A phenylalanine sits exposed on a loop of the target, a flat greasy face beside an acidic neighbor, and around it runs a patch of isoleucines, leucines and charged side chains. The target is a DUF1934 domain-containing protein from Bacillota, and the binder is a nanobody. What should the binder set against such a surface?

Every structure and outcome here is computed, inferred from how a structure predictor rates the interface; nothing is measured, and whether any design really binds is unknown.

Target sequence: MLMISGDSMKKHIVVKQKHLYTGERNLMFEGKAFFSNTDGCIRLSYTEGHSDTQVSVEAGEDELRITRDGEIITRLSFRHQLETTGSLLSEFGTIDIGVFTHKYIKKENIIAIEYDILSGGEVTDGYRILWIIKEEQA
Starting binder sequence: EVQLVESGGGLVQAGESLRLSCAASGSTFSLYMLGWYRQPPGKQREGVAAIILGVFDMYAESVKGRFAISKANAKNTVYLQMNSLRPEDTAVYYCKVGNETSAYWGQGTQVTVSS

Predicted starting complex, target first:
Amino acid sequence: MLMISGDSMKKHIVVKQKHLYTGERNLMFEGKAFFSNTDGCIRLSYTEGHSDTQVSVEAGEDELRITRDGEIITRLSFRHQLETTGSLLSEFGTIDIGVFTHKYIKKENIIAIEYDILSGGEVTDGYRILWIIKEEQA
Amino acid sequence: EVQLVESGGGLVQAGESLRLSCAASGSTFSLYMLGWYRQPPGKQREGVAAIILGVFDMYAESVKGRFAISKANAKNTVYLQMNSLRPEDTAVYYCKVGNETSAYWGQGTQVTVSS
């Protein structure tokens, strides 16, 4: 229902990931995504690959939330310079995921997060994810 | 295309240990999901252990404390250390490597635990 209250459309996006500690780079998605921007919250929705992994991003002023709904369901939130607790659901059960966000940047055409994943309070991995939102043609 | 080859199965006595290996070839080793599954005689395939998102080790309740999953990224290999084996652990064990879009399975390796 919330998507009905705003201007909702499809836009071409590019989603890139960089592993902070190995430097490995991946193209996570490129294609059409549902897009809205209402009351300062950018929302993106898209399906990755030909599997049915559904990604939902809500990028607010102070917090970005991601749900990735595939074989594994993850729900993470990101707050600039803060630790948050997300969740991972699999056929093996549910666990909490610690996340520390180094950087959250939100602009009209670019959303970026840089964060560490924590296990037992220790950094185990880290990523940068960049959403590039392409302008529609004039 | 990822190809997976399991090894390390065999016949052992209850209480003994085995270590299974699963080597991946043909593609970059995925960190999304690395797992071991088993199919006991006359039963459906069931999850045993997984490393999820490269860092979260998860186990079926029946094997917690006895089995340990690990990986060697440089060798594109995932391992299952099975300690204190019981006859009910008898099964064909399958390796699974999944990215967000695809899953790949090995051919399976038989583990038989005699009482």
């Amino acid at each position: 229902m919330l998507m009905i209250s705003g201007d909702s459309m499809k836009k071409h996006i590019v989603v890139k990931q960089k592993h902070l500690y190995t430097g490995e780079r991946n193209l996570m998605f490129e294609g059409k995504a549902f897009f809205s921007n209402t009351d300062g919250c950018i929302r993106l929705s898209y399906t990755e690959g030909h599997s049915d992994t559904q990604v939902s991003v809500e990028a607010g002023e102070d917090e970005l939330r991601i749900t990735r709904d595939g074989e594994i369901i993850t729900r993470l939130s990101f707050r600039h310079q803060l630790e948050t607790t997300g969740s991972l659901l699999s056929e093996f059960g549910t666990i909490d995921i610690g996340v520390f966000t180094h950087k959250y940047i939100k602009k009209e055409n670019i959303i970026a997060i840089e964060y560490d994943i924590l296990s037992g309070g220790e950094v185990t991995d880290g990523y940068r994810i960049l959403w590039i939102i392409k302008e529609e043609q004039a | 295309e990822v190809q997976l080859v399991e090894s390390g199965g065999g016949l052992v006595q209850a209480g003994e240990s085995l270590r299974l290996s699963c080597a991946a070839s043909g593609s970059t080793f995925s960190l999304y999901m690395l797992g071991w599954y088993r199919q006991p005689p006359g039963k459906q395939r069931e999850g045993v252990a997984a490393i999820i998102l490269g860092v979260f080790d998860m186990y079926a309740e029946s094997v917690k404390g006895r089995f340990a999953i690990s990986k060697a990224n440089a060798k594109n290999t995932v391992y299952l250390q099975m300690n204190s084996l019981r006859p009910e652990d008898t099964a064909v064990y399958y390796c699974k490597v999944g990215n967000e879009t695809s899953a790949y399975w090995g051919q399976g390796t038989q583990v038989t635990v005699s009482s």

Residues are numbered sequentially along each chain. The phenylalanine is target F92, and its acidic neighbor is E91. In the starting design, binder M33, Y37, A50 and M58 pack on F92, F56 reaches target I95, I97 and I117, and K96 forms a salt bridge with target E71. This design is the first baseline.

Candidate 1: A50I + F56D

In CDR2, A50 packs on target F92, and F56 packs on I95, I97 and I117. What happens if the first grows and the second becomes an acid?

The pair is predicted to be strongly damaging, and the baseline stays. The model no longer places the binder with confidence, so there are no new contacts to read. A likely reason is that a charged aspartate suits a greasy pocket poorly, though the edits are not separated.

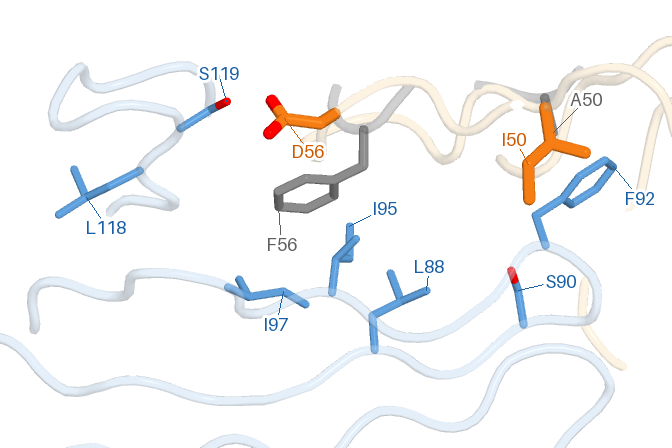
Close-up of F56D + A50I near target F92, I95 and I97, laid onto the baseline's pose, with the old side chains gray, the new ones orange and the target blue. Each close-up shows one of several predicted models, with close polar atoms joined by dashes; the text counts only contacts that most of the models share.

Candidate 2: L53I + F56M + E100S

L53 packs on target L88 and F56 on the isoleucines. In CDR3, E100 pairs with target R68 but also sits close to E48, a like charge. Can all three change?

Computed binding goes down sharply, so the baseline is kept. The pose is again uncertain. Losing the charge that answers R68 may contribute, as may losing the aromatic ring at 56; the set cannot say which.

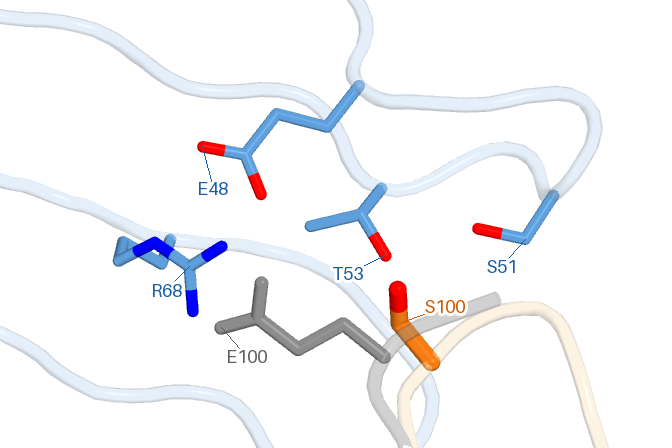
Close-up of E100S near target E48, S51, T53 and R68, laid onto the baseline's pose.

Candidate 3: L53I + Y59F + S102R

L53 packs on target L88, Y59 only grazes F92, and S102 in CDR3 has no steady target contact. Are these safer places to edit?

The calculation strongly disfavors the set, and the baseline does not move. With no reliable pose, the contacts do not explain why. Two of the three positions did little at the interface beforehand, so a weak contact is no guarantee of freedom.

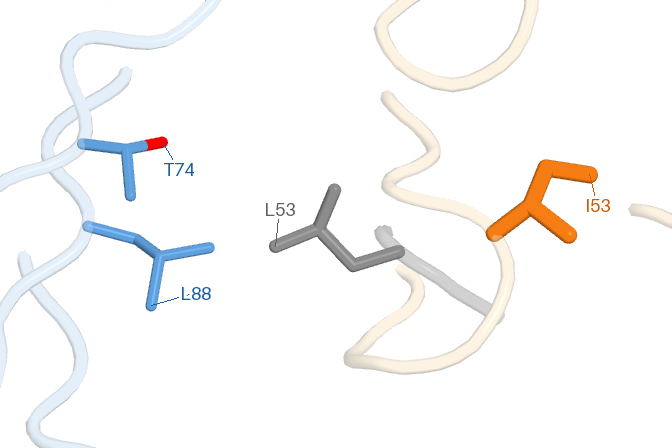
Close-up of L53I near target T74 and L88.

Candidate 4: I52M + M58I + T101N

I52 packs on target I72 and L88, M58 spans L88, F92, G93 and I95, and T101 packs on S51. Does exchanging one greasy shape for another preserve the fit?

It is predicted to be damaging, and the baseline holds. No dependable pose emerges. Greasy character is kept at 52 and 58, so shape may matter there, but T101N changes too.

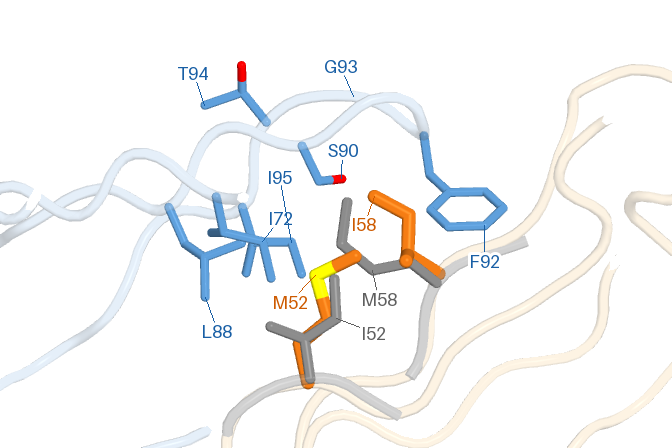
Close-up of M58I + I52M near target I72, L88, F92 and I95.

Candidate 5: M58Q + G98M

M58 still covers L88, F92, G93 and I95, while G98 in CDR3 has no side chain to offer and no steady target contact. What does a polar residue at one site and a greasy one at the other do?

The pair is predicted to be advantageous and becomes the new baseline. Q58 keeps F92 and I95 but gives up L88 and G93. M98 now packs on target E71 and I72, and G47 gains a backbone hydrogen bond to E91. The new greasy contact at 98 is a plausible source of the gain.

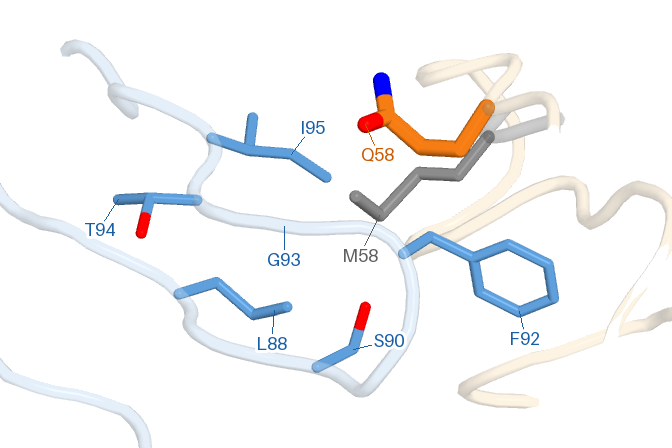
Close-up of M58Q near target L88, F92, G93 and I95.

Candidate 6: I52F + L53Y + T101L

In this baseline I52 packs on target L88 and I95, L53 on L88 and I97, and T101 touches nothing steadily. Is there room for two aromatic rings and a leucine?

Computed binding goes up by a large margin, and the set is carried forward. F52 covers I72, L88, S90 and I95; Y53 packs on I97, I117 and D125; L101 finds N26 and M28. Larger greasy surfaces on a greasy patch probably help, though credit belongs to the set.

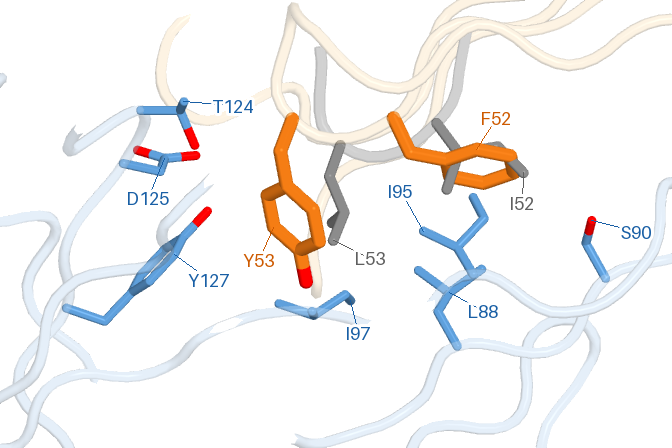
Close-up of L53Y + I52F near target L88, I95, I97 and D125.

Candidate 7: Y32G + K96G

Y32 in CDR1 now only brushes target I72 and Y127, whereas K96 holds its salt bridge with E71. Can both side chains be removed?

The calculation disfavors this heavily, and the baseline is unchanged. The pose is lost. Leaving E71 without its positive partner is a likely cost, since Y32 had little contact to lose.

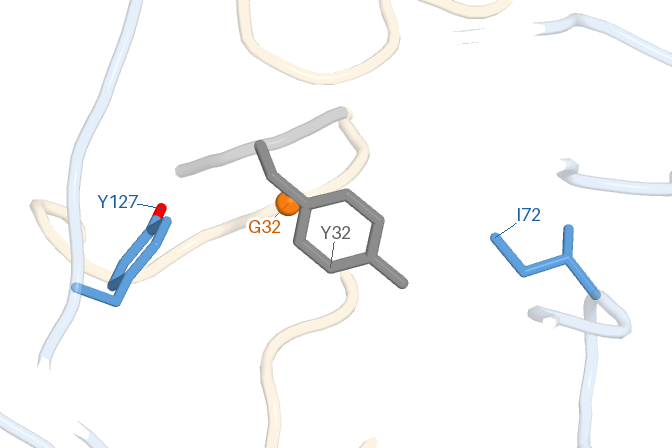
Close-up of Y32G near target I72 and Y127.

Candidate 8: S27G + E100N + S102H

S27 and S102 have no steady target contact. E100 packs on target Q17 and M28 and pairs with R68. Is that salt bridge worth more than a neutral amide?

The set is predicted to be advantageous and becomes the baseline. N100 trades the R68 bridge for a hydrogen bond to Q17, H102 packs on H50, S30 gains a hydrogen bond to T22, and G27 still touches nothing. The new polar contacts may repay the lost bridge.

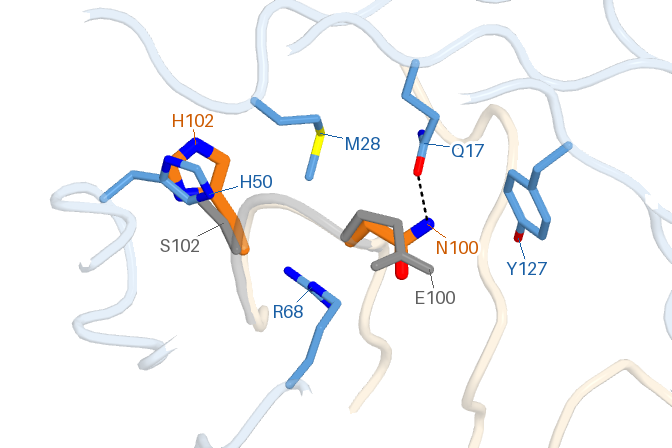
Close-up of E100N + S102H near target Q17, H50 and R68.

Candidate 9: F29L + M33E

F29 in CDR1 grazes target E24, and M33 no longer has a steady target contact. Does an acid at 33 find a use?

Computed binding falls steeply, so the baseline stands. E33 merely skims I72, S30 loses H19 and T22, and Y37 loses its hydrogen bond to E91. An acid beside a greasy isoleucine is a poor match, which may be part of the cost.

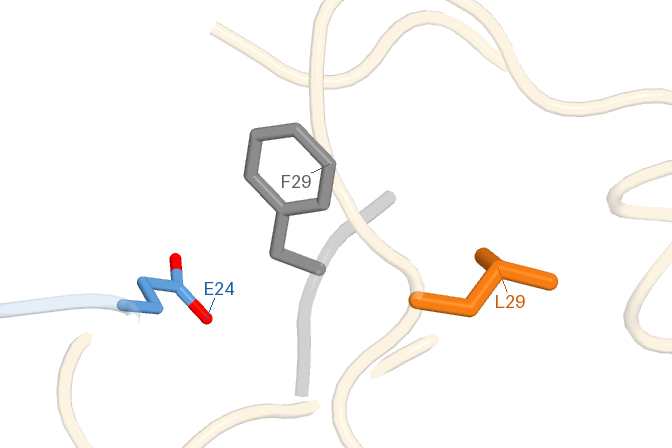
Close-up of F29L near target E24.

Candidate 10: F29L + G54Q + D57I

F29 grazes target E24, while G54 and D57, both in CDR2, lack steady target contacts. Can a longer amide and a greasy side chain add something?

The set is predicted to be damaging, and the baseline remains. Q54 does reach D125, and F52 gains F92, yet I57 still touches nothing. The contacts do not explain the loss.

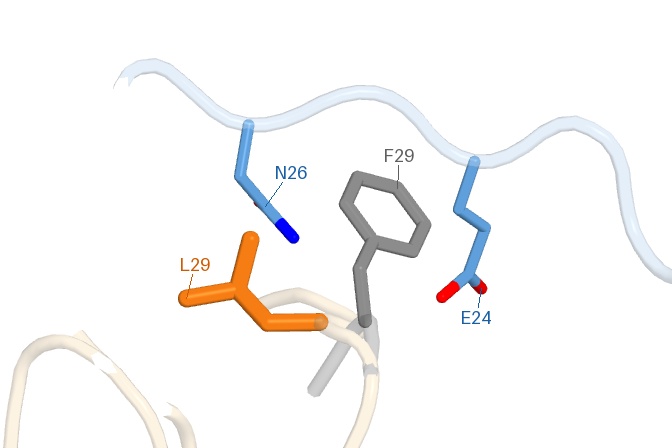
Close-up of F29L near target E24 and N26, with the old binder laid onto the new pose.

Candidate 11: Y53S + F56S + A103K

Y53 packs on target I97, I117 and D125, F56 on I95 and S119, and A103 in CDR3 grazes E71. Can a new lysine near E71 pay for two lost rings?

No: the calculation strongly disfavors the trade, and the baseline is retained. K103 forms a salt bridge with E71 and S53 a hydrogen bond to D125, but S56 has no steady contact. Lost aromatic surface is the likely reason.

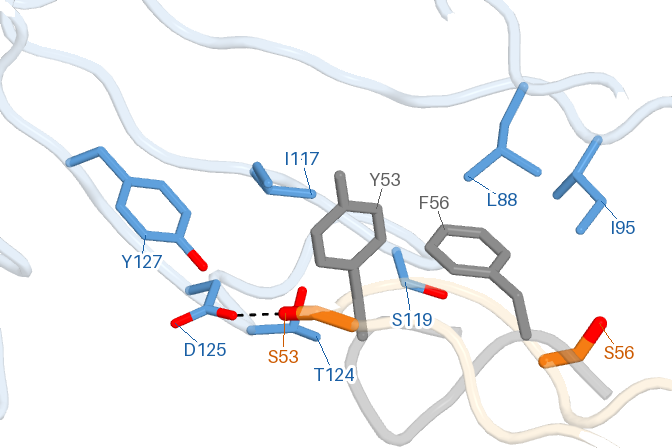
Close-up of Y53S + F56S near target I95, I117, S119 and D125.

Candidate 12: K96R + M98K + L101Y

K96 bridges target E71, M98 packs on E71 and I72, and L101 packs on N26, M28 and H50. Would more positive charge around E71 help?

The set is predicted to be severely damaging, leaving the baseline in place. R96 and K98 both bridge E71, but K98 gives up I72 and Y101 gives up H50. Extra charge on an acid already paired may not repay lost greasy packing.

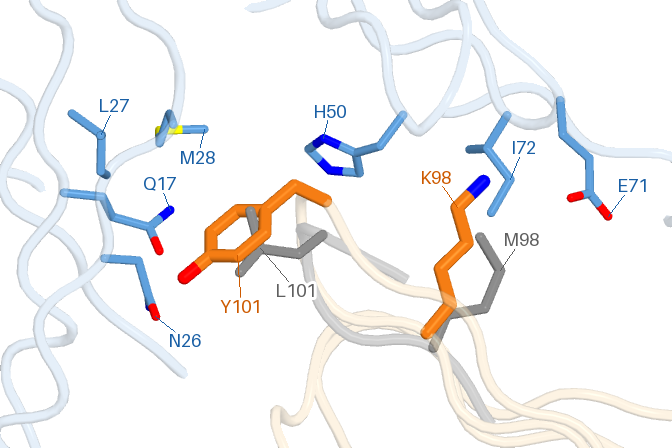
Close-up of L101Y + M98K near target N26, M28, H50 and E71.

Candidate 13: F29L + A103K

F29 and A103 graze target E24 and E71 respectively. What does the lysine at 103 do when Y53 and F56 are left alone?

The pair is predicted to be tolerated, with no real change, so the baseline is not replaced. L29 packs on T22, and K103 again bridges E71. K96 already answers that acid, which may be why a second lysine adds little.

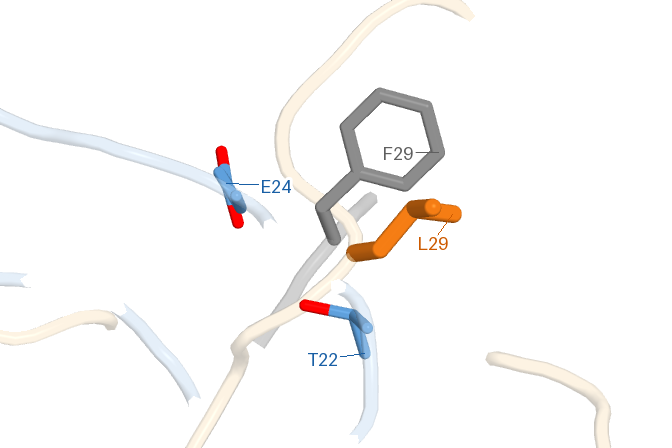
Close-up of F29L near target T22 and E24.

Candidate 14: F29D + Y32F + Y59L

F29 grazes target E24, Y32 lightly touches I72, D125 and Y127, and Y59 brushes F92. How much do these marginal contacts matter?

Little, it seems: the set is predicted to be tolerated, about level with the baseline, which stays. D29 packs on T22, while F32 and L59 make only light contacts, as their predecessors did.

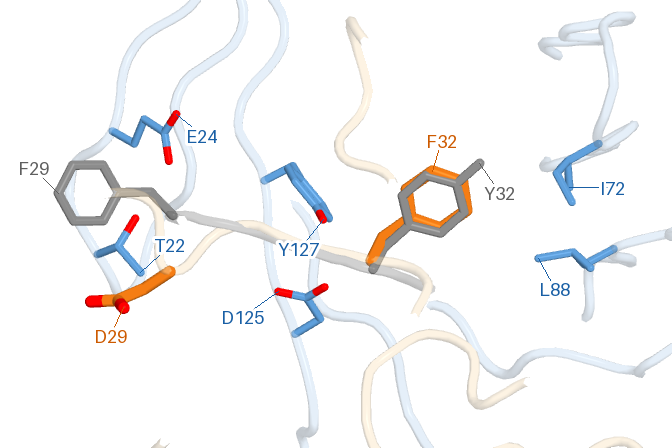
Close-up of Y32F + F29D near target T22, E24, I72 and Y127.

Candidate 15: F29L + G54Q

Here are two edits from candidate 10, without D57I. F29 grazes target E24 and G54 touches nothing steadily. Does the earlier loss persist?

It does not. Computed binding holds level, and the baseline is kept. L29 and Q54 make only light contacts. The comparison points to D57I as the costly edit in candidate 10, though its missing target contact leaves the cause unclear.

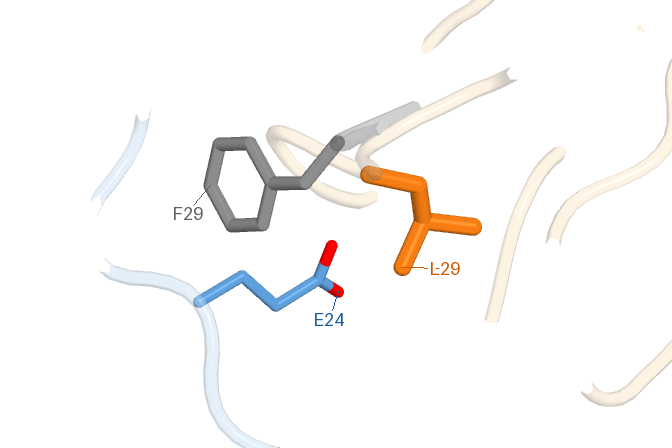
Close-up of F29L near target E24.

Candidate 16: S30K + Y53L + N100Y

S30 packs on target H19 and hydrogen bonds to T22 and E24, Y53 covers I97, I117 and D125, and N100 hydrogen bonds to Q17. Can charge and bulk improve on them?

The calculation disfavors the set, and the baseline holds. K30 bridges D125 but loses T22, L53 keeps only I97, and Y100 gains M28 and Y127 without the Q17 hydrogen bond. Lost polar contacts may outweigh the gains.

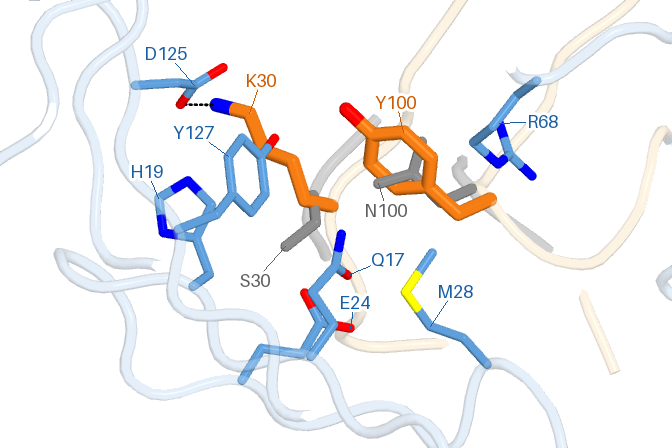
Close-up of N100Y + S30K near target Q17, H19, M28 and D125.

Candidate 17: F29L + S30K

F29 grazes target E24, and S30 has the contacts just described. Does the lysine fare better without changes at 53 and 100?

Computed binding still goes down, and the baseline remains. K30 again bridges D125 and loses T22, while L29 packs on N26. Since F29L is tolerated in other pairs, S30K is the likelier cost.

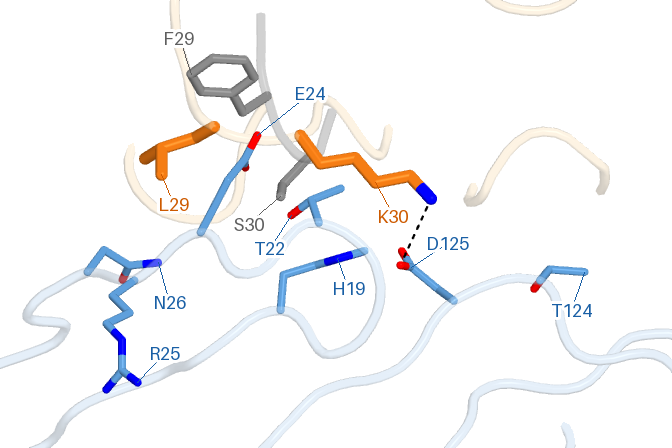
Close-up of S30K + F29L near target H19, T22, E24 and D125.

Candidate 18: Y32H + Y53K + V55T

Y32 makes light contacts, Y53 packs on target I97, I117 and D125, and V55 on S119 and T124. Can 53 carry a positive charge toward D125?

The set is predicted to be strongly damaging, and the baseline stands. K53 packs on L88 instead, losing all three old partners, while T55 keeps its own. Trading a ring for a charge on this greasy strand is the probable weakness.

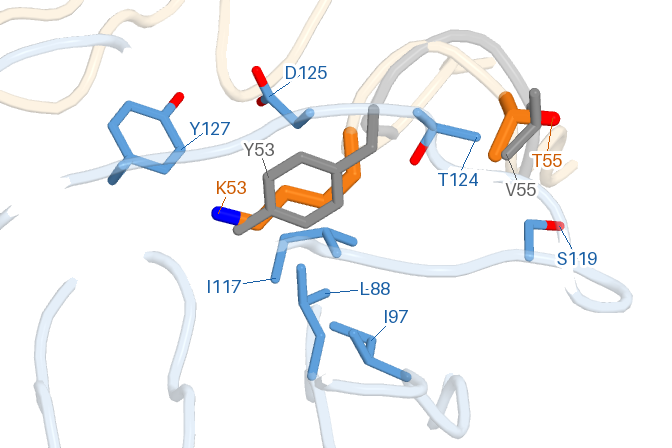
Close-up of Y53K + V55T near target L88, I97, I117 and D125.

What this target wants

The overall best is the design set by candidate 8, predicted to be far better than the start.

Final binder sequence: EVQLVESGGGLVQAGESLRLSCAASGGTFSLYMLGWYRQPPGKQREGVAAIFYGVFDQYAESVKGRFAISKANAKNTVYLQMNSLRPEDTAVYYCKVMNNLHAYWGQGTQVTVSS

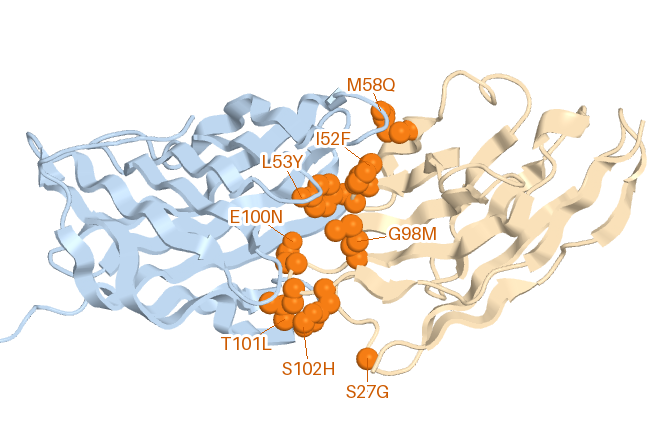
The whole final complex, target pale blue and binder pale orange, with the side chains that differ from the start as orange spheres.

The predictions favor a broad greasy CDR2 with charge and polarity at its edges. Aromatic residues at 52, 53 and 56 cover the target's leucine and isoleucine patch; every later replacement of Y53, and every one of F56, sits in a losing set, though always with other edits. Q58 serves beside F92 and I95.

In CDR3, a positive residue at 96 should answer E71, and a greasy one at 98 should cover I72. Asparagine at 100, leucine at 101 and histidine at 102 suit the polar and mixed surface around Q17, M28 and H50, although their separate shares are unknown. In CDR1, a small polar serine at 30 looks better than lysine.

Positions 29, 54 and 103 appear forgiving, but offer no clear gain. Best avoided are an acid at 33 or 56, isoleucine at 57, and new salt bridges bought with greasy contacts. The doubt that remains is over edits only ever tried together.